A phenylalanine on a helix, with leucines nearby and two glutamates a turn away, marks this site on a carrier domain-containing protein from Myxococcus. The binder is a nanobody, numbered sequentially along its chain. All structures and binding effects described here come from computer prediction, not from experiment.

Target: MTGDPTFEEKVIAMIAQAVPRRFRKAAITPELSLRKDLGIDSLGVASLLFRLEETFGVALDELASDVDLGRLHTVRDAIDMSRRLVEQARAAGPRAESA

Starting nanobody: QVQLVESGGGLVQAGGSLRLSCTASGRTSDIYLTAWFRQAPGKEREFLATVLLKSGRTYYMDSVKGRFTISRDKGKNTVYLQMDSLKPEDTAVYYCTAAEPDNPHPDYWGQGTQVTVSS

Each variant makes replacements in the nanobody's best design so far, called the template, and is compared with it.

Problem: Tyr32 in CDR1 grazes target Arg51, while Asn103 in CDR3 has no steady contact. Would Tyr32 to Trp with Asn103 to Ser tighten or loosen the grip?

Solution: Neither, the model suggests, so the template stays. The pose shifts, Trp32 rests on target Ser47, Phe50 and Arg51, and Ser103 brushes Arg51. The broader ring finds more surface without any evident net benefit.

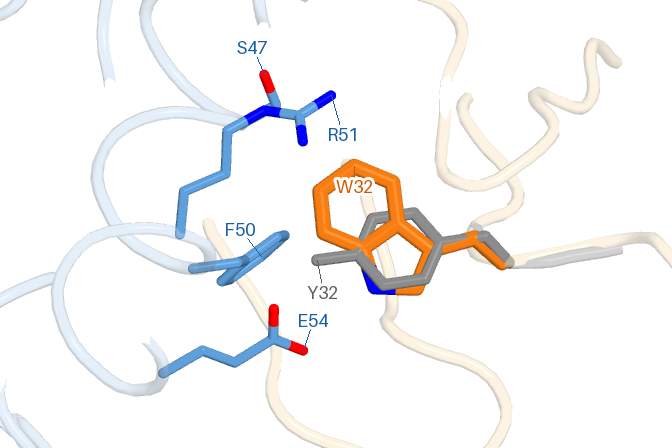
Tyr32 to Trp near target Ser47, Phe50, Arg51 and Glu54, with the old side chain gray, the new one orange and target residues blue. In every panel, a dashed line is a polar contact in that particular model; a bond that most other predictions lack is treated as absent in the text.

Problem: Tyr59 in CDR2 lies against target Leu49 and Phe50, and Asp102 in CDR3 has no stable partner. What verdict describes the effect of Tyr59 to Thr with Asp102 to Ser?

Solution: Decline, as predicted. The variant has no reliable pose. Threonine may be too short to cover the hydrophobic patch that the ring reaches.

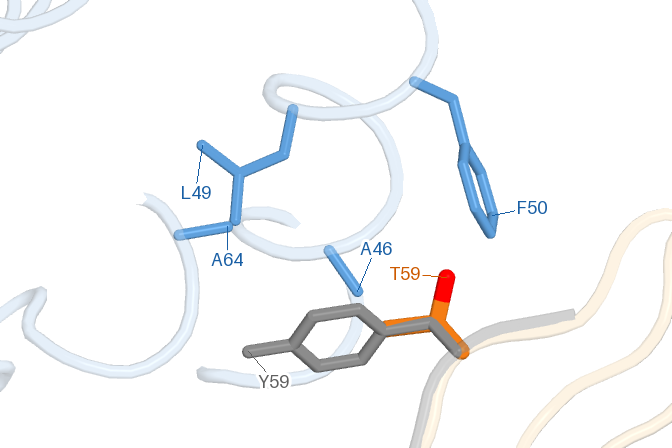
Tyr59 to Thr beside target Ala46, Leu49, Phe50 and Ala64.

Problem: Ala35 in CDR1 touches target Leu43, while Glu100 in CDR3 makes no lasting contact. What is the impact of Ala35 to Thr with Glu100 to Asp?

Solution: Predicted binding strength decreases, and the placement becomes uncertain. A branched, polar threonine could crowd Leu43, though the shorter acid may also disturb CDR3.

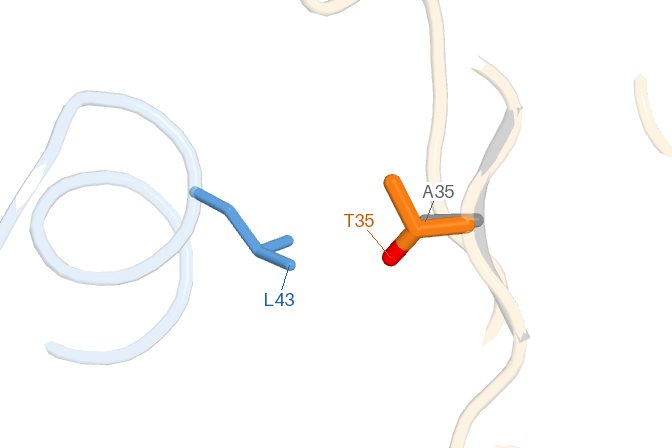
Ala35 to Thr next to target Leu43.

Problem: Tyr32 only skims target Arg51, and Asp102 holds nothing steadily. Does Tyr32 to Pro with Asp102 to Asn render the binder less effective?

Solution: Yes, it is predicted to be less effective, with no dependable pose. So little contact is at stake that the cause may be loop shape, which proline constrains.

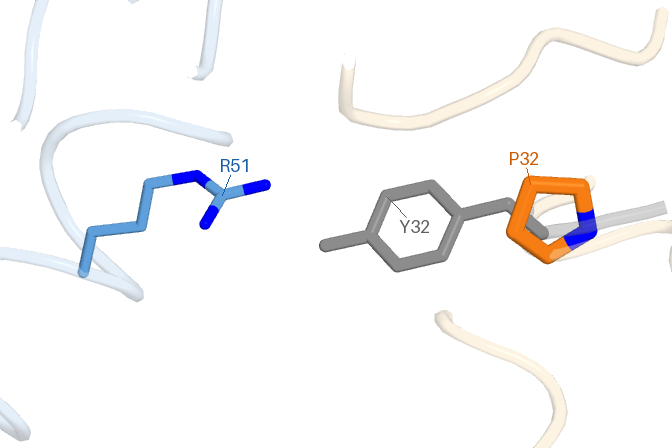
Tyr32 to Pro near target Arg51.

Problem: His105 in CDR3 hydrogen-bonds to the backbone of target Ala18 and Gly39 and leans on Pro20. Is His105 to Asn, with the unengaged Asp102 to Leu, bad news for binding?

Solution: Yes, modelled binding suffers, and no clear pose emerges. Asparagine may fall short of those backbone groups. However, every variant that removes Asp102 has fared worse, so that residue might support the loop.

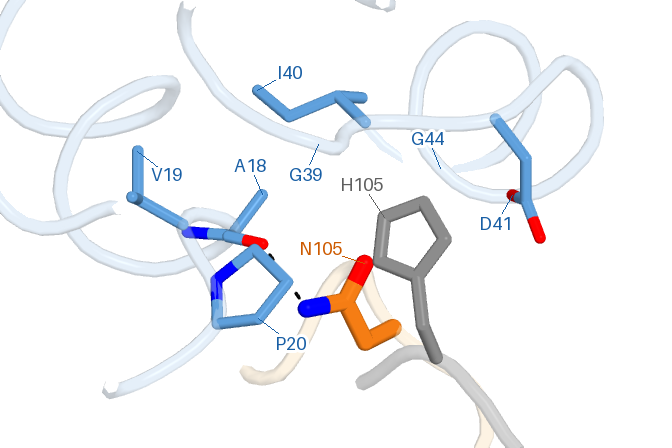
His105 to Asn among target Ala18, Pro20, Gly39 and their neighbours.

Problem: In CDR2, Thr50 and Arg57 both touch target Phe50, and Arg57 also forms a salt bridge with target Glu53. What does Thr50 to Gln with Arg57 to Asn do to affinity?

Solution: It lowers predicted affinity sharply, leaving the pose unresolved. Asparagine cannot form the salt bridge, and glutamine may be too long for the space beside Phe50.

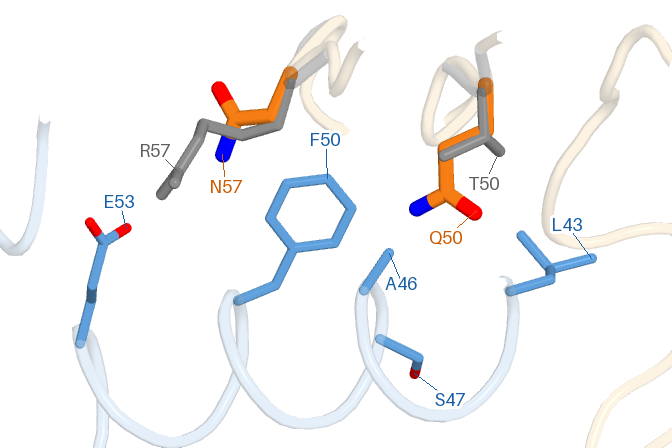
Thr50 to Gln and Arg57 to Asn near target Leu43, Phe50 and Glu53.

Problem: In CDR3, Ala99 has no steady contact and Pro104 sits on target Ala18 and Val19. Would Ala99 to Leu with Pro104 to Leu tighten or loosen the grip?

Solution: Tighten it, by prediction, and this variant becomes the template. The pose shifts and Arg57 leaves target Phe50. Leu99 reaches target Leu43, while Leu104 meets target Gln17, Ala18 and Ser47 and forms a backbone-to-backbone hydrogen bond with Gln17. Both leucines plausibly bury more nonpolar surface, and replacing proline also frees a backbone NH. Their shares cannot be separated.

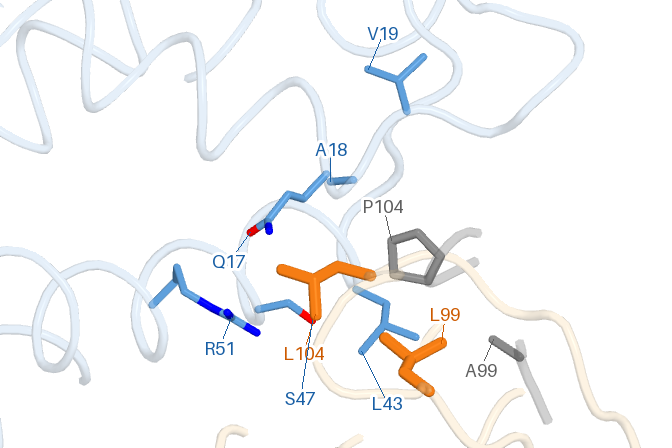
Ala99 to Leu and Pro104 to Leu near target Gln17, Ala18, Leu43 and Ser47.

Problem: Thr50 touches target Phe50, and the backbone of Pro101 in CDR3 hydrogen-bonds to target Arg51. What follows from Thr50 to Trp with Pro101 to Asp?

Solution: Decline, and the computed drop is large. The model cannot place this variant with confidence. Both larger residues tried at binder position 50 accompany steep losses, which suggests limited room, although losing proline could also loosen CDR3.

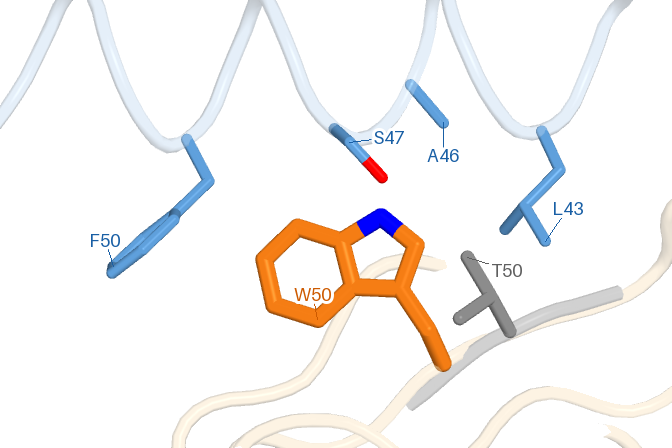
Thr50 to Trp beside target Leu43, Ala46, Ser47 and Phe50.

Problem: Leu33 in CDR1 now rests on target Phe50, and Leu99 on target Leu43. How does Leu33 to Val with Leu99 to Val affect binding strength?

Solution: Predicted strength is essentially unaffected, and the template keeps its leucines. Each valine holds the same partner, so a slightly smaller aliphatic side chain appears sufficient.

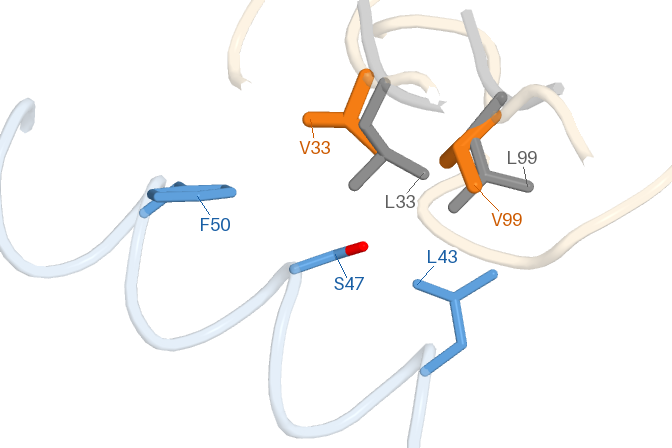
Leu33 to Val and Leu99 to Val against target Leu43, Ser47 and Phe50.

Problem: Tyr32 now touches and hydrogen-bonds to target Glu54, while Leu99 covers target Leu43. Does Tyr32 to Lys with Leu99 to Met make the binder less effective?

Solution: Yes, less effective in the model. Met99 still meets Leu43, but Lys32 gives up Glu54 and lies near the positive target Arg51. Binder Asp62 also approaches target Asp68. These like charges probably outweigh the new contacts of Tyr59 with target Ser65 and Val67.

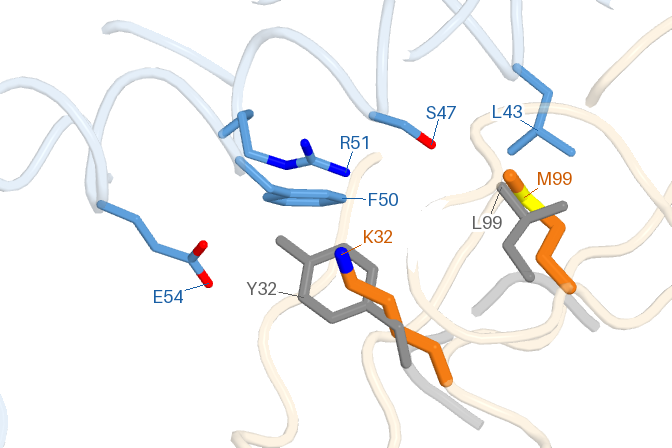
Tyr32 to Lys and Leu99 to Met near target Leu43, Arg51 and Glu54.

Problem: In CDR2, Leu52 lies on target Phe50, and Arg57 forms salt bridges with target Glu53 and Asp61. Is Leu52 to Lys with Arg57 to Ser bad news for binding?

Solution: No, good news: predicted binding rises, and both replacements enter the template. In a shifted pose, Lys52 keeps contact with Phe50, hydrogen-bonds to its backbone and forms salt bridges with target Glu53 and Glu54. Ser57 touches Phe50 and hydrogen-bonds to Glu53 and the Asp61 backbone. Tyr32 gains bonds to the target backbone, although contacts with target Ala46 are lost. Lysine probably suits this boundary because its hydrocarbon stem covers the ring while its charged tip reaches the acids.

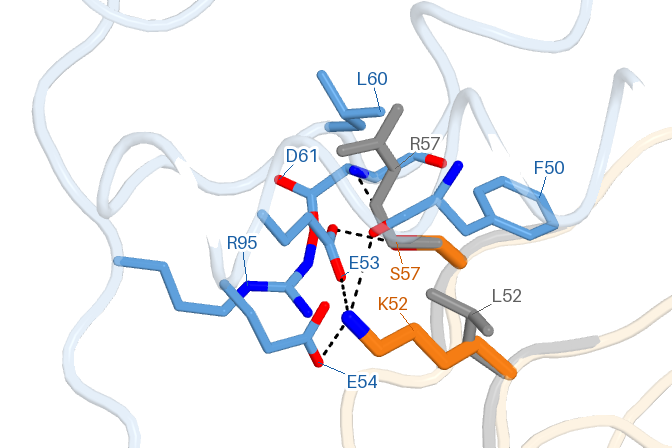
Leu52 to Lys and Arg57 to Ser near target Phe50, Glu53, Glu54 and Asp61.

Problem: The backbone of Asn103 hydrogen-bonds to target Ser47, and Pro106 in CDR3 touches target Leu43. What does Asn103 to Asp with Pro106 to Asp do to affinity?

Solution: It lowers the computed affinity. Asp103 merely grazes target Gln17, Asp106 has no steady partner, and binder Ser55 and Ser57 lose their bonds to target Glu53. A carboxylate is probably a poor substitute for a nonpolar ring beside Leu43, especially with target Asp41 nearby.

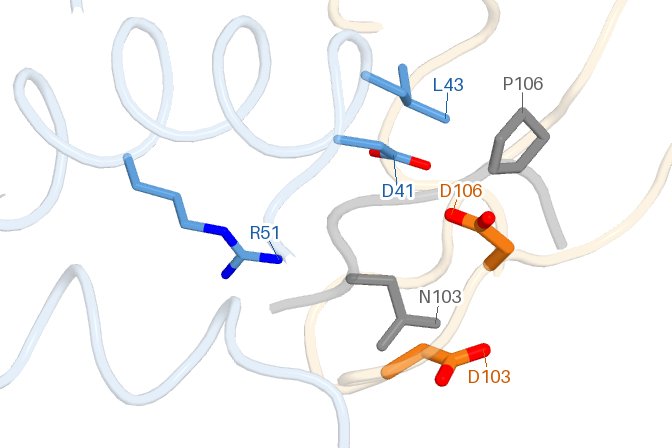
Asn103 to Asp and Pro106 to Asp near target Asp41, Leu43 and Arg51.

Problem: Gly56 in CDR2 has no steady contact, while Tyr59 touches target Phe50, Val67 and Leu69 and hydrogen-bonds to the backbone of the last two. Would Gly56 to Arg with Tyr59 to Phe tighten or loosen the grip?

Solution: The model expects a tighter grip, and both are carried forward. Phe59 gives up the hydrogen bonds but nestles among target Ala46, Leu49, Phe50, Ala64, Val67 and Leu69. Arg56 touches target Ser98 near the chain's end, and binder Met61 gains Leu69. A wholly nonpolar ring seems to suit this pocket, though Arg56 may contribute too.

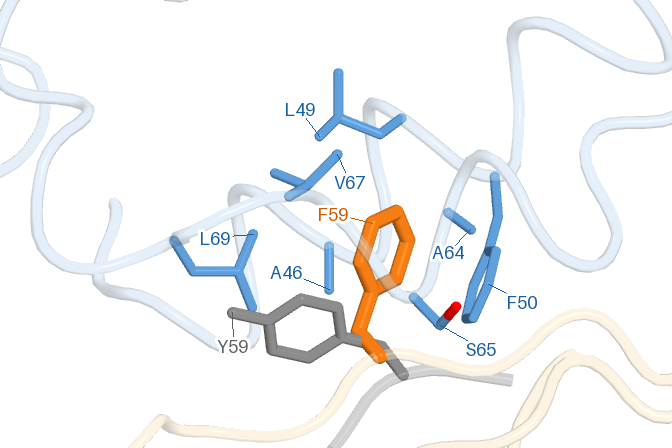
Tyr59 to Phe among target Ala46, Leu49, Phe50, Ala64, Val67 and Leu69.

Problem: Pro106 sits against target Leu43, and its neighbour Asp107 has no lasting contact. Which word sums up the effect of Pro106 to Asp with Asp107 to Tyr?

Solution: Decline, according to the prediction. Tyr107 touches target Asp41 and Leu43 and hydrogen-bonds to Asp41 and the Gly44 backbone, but Asp106 again finds no partner. Both variants carrying Asp106 fare worse, which points toward the loss of proline without proving it.

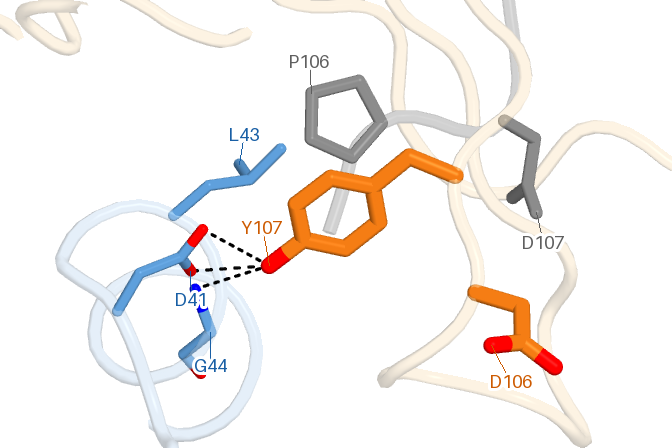
Pro106 to Asp and Asp107 to Tyr near target Asp41, Leu43 and Gly44.

Problem: Ser55 in CDR2 hydrogen-bonds to target Glu53, and Leu99 rests on target Leu43. What impact does Ser55 to Asn with Leu99 to Phe have?

Solution: Predicted binding strength decreases greatly. Asn55 scarcely reaches Glu53. Phe99 still meets Leu43, but Tyr32 loses its hold on target Phe50 and the Arg51 backbone, bonding to the Arg51 side chain instead. The bulky ring may displace neighbouring loops, and the lost serine bond may add to the cost.

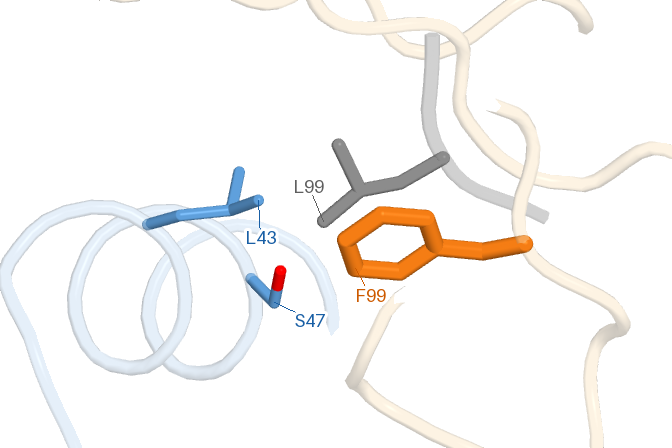
Leu99 to Phe beside target Leu43 and Ser47.

Problem: Ser57 touches target Phe50 and hydrogen-bonds to target Glu53 and the Asp61 backbone, while His105 bonds to the backbone of target Gly39. Does Ser57 to Asn with His105 to Arg leave the binder less effective?

Solution: No, it is predicted to be about equally effective, and the template stands. Both new side chains preserve those bonds, so hydrogen bonding may matter more here than identity. Asn57 is tolerated in this setting, which hints that the earlier steep loss came from Gln50 or from removing the salt bridge before Lys52 was present.

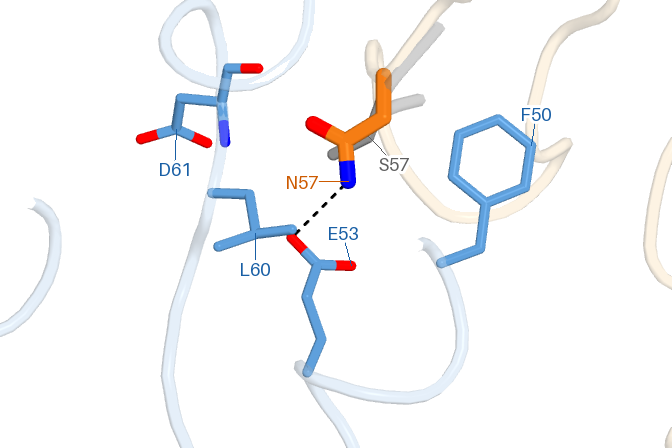
Ser57 to Asn near target Phe50, Glu53, Leu60 and Asp61.

Problem: His105 holds the backbone of target Gly39, and Asp107 remains unengaged. Is His105 to Gly with Asp107 to Tyr bad news for binding?

Solution: Yes, predicted binding suffers badly. Tyr107 again reaches target Asp41, Leu43 and Gly44, but Gly105 makes no steady contact, and Tyr32 and Lys52 lose their bonds to the target backbone. Glycine probably removes an anchor and makes CDR3 more flexible. Tyr107 appears only in variants that fare worse, so it may share the blame.

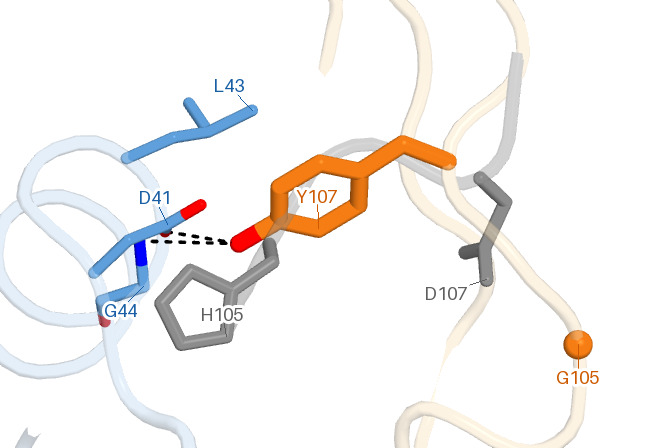
His105 to Gly and Asp107 to Tyr near target Asp41, Leu43 and Gly44.

The best design carries Leu52 to Lys, Gly56 to Arg, Arg57 to Ser, Tyr59 to Phe, Ala99 to Leu and Pro104 to Leu. It is predicted to bind far better than the starting nanobody, with a confidently modelled interface.

Final nanobody: QVQLVESGGGLVQAGGSLRLSCTASGRTSDIYLTAWFRQAPGKEREFLATVKLKSRSTFYMDSVKGRFTISRDKGKNTVYLQMDSLKPEDTAVYYCTALEPDNLHPDYWGQGTQVTVSS

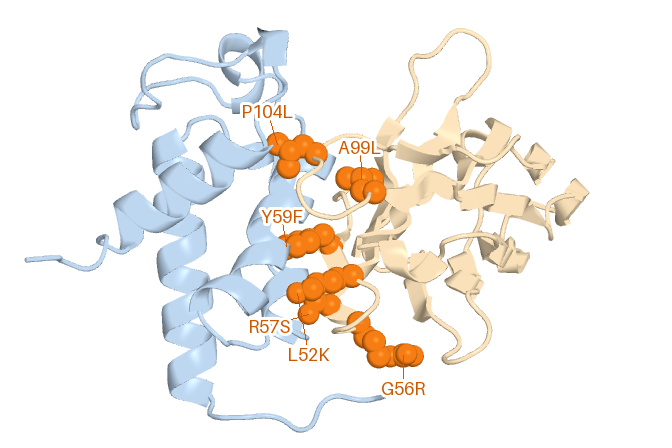
The final complex, with the target pale blue, the binder pale orange and side chains that differ from the start as orange spheres.

The predictions favor close, largely nonpolar cover for target Leu43 and Phe50. Binder Ala35, Phe37, Phe47, Thr50, Pro106 and a leucine or valine at 99 surround Leu43. Tyr32, Leu33 and Phe59 help enclose Phe50, with Phe59 also filling the pocket beside target Leu49, Val67 and Leu69. Binder Leu104 covers a further patch at target Ala18, Ile40, Gly44 and Leu48.

At the polar rim, the predictions favor Lys52 facing target Glu53 and Glu54, Ser55 and a serine or asparagine at 57 bonding to Glu53, and histidine or arginine at 105 reaching the target Gly39 backbone. They disfavor larger residues at binder positions 35 and 50, an aromatic ring at 99, lysine or proline at 32, threonine at 59, aspartate at 106, and glycine or asparagine at 105. Because every replacement comes paired with another, these are tendencies rather than isolated effects.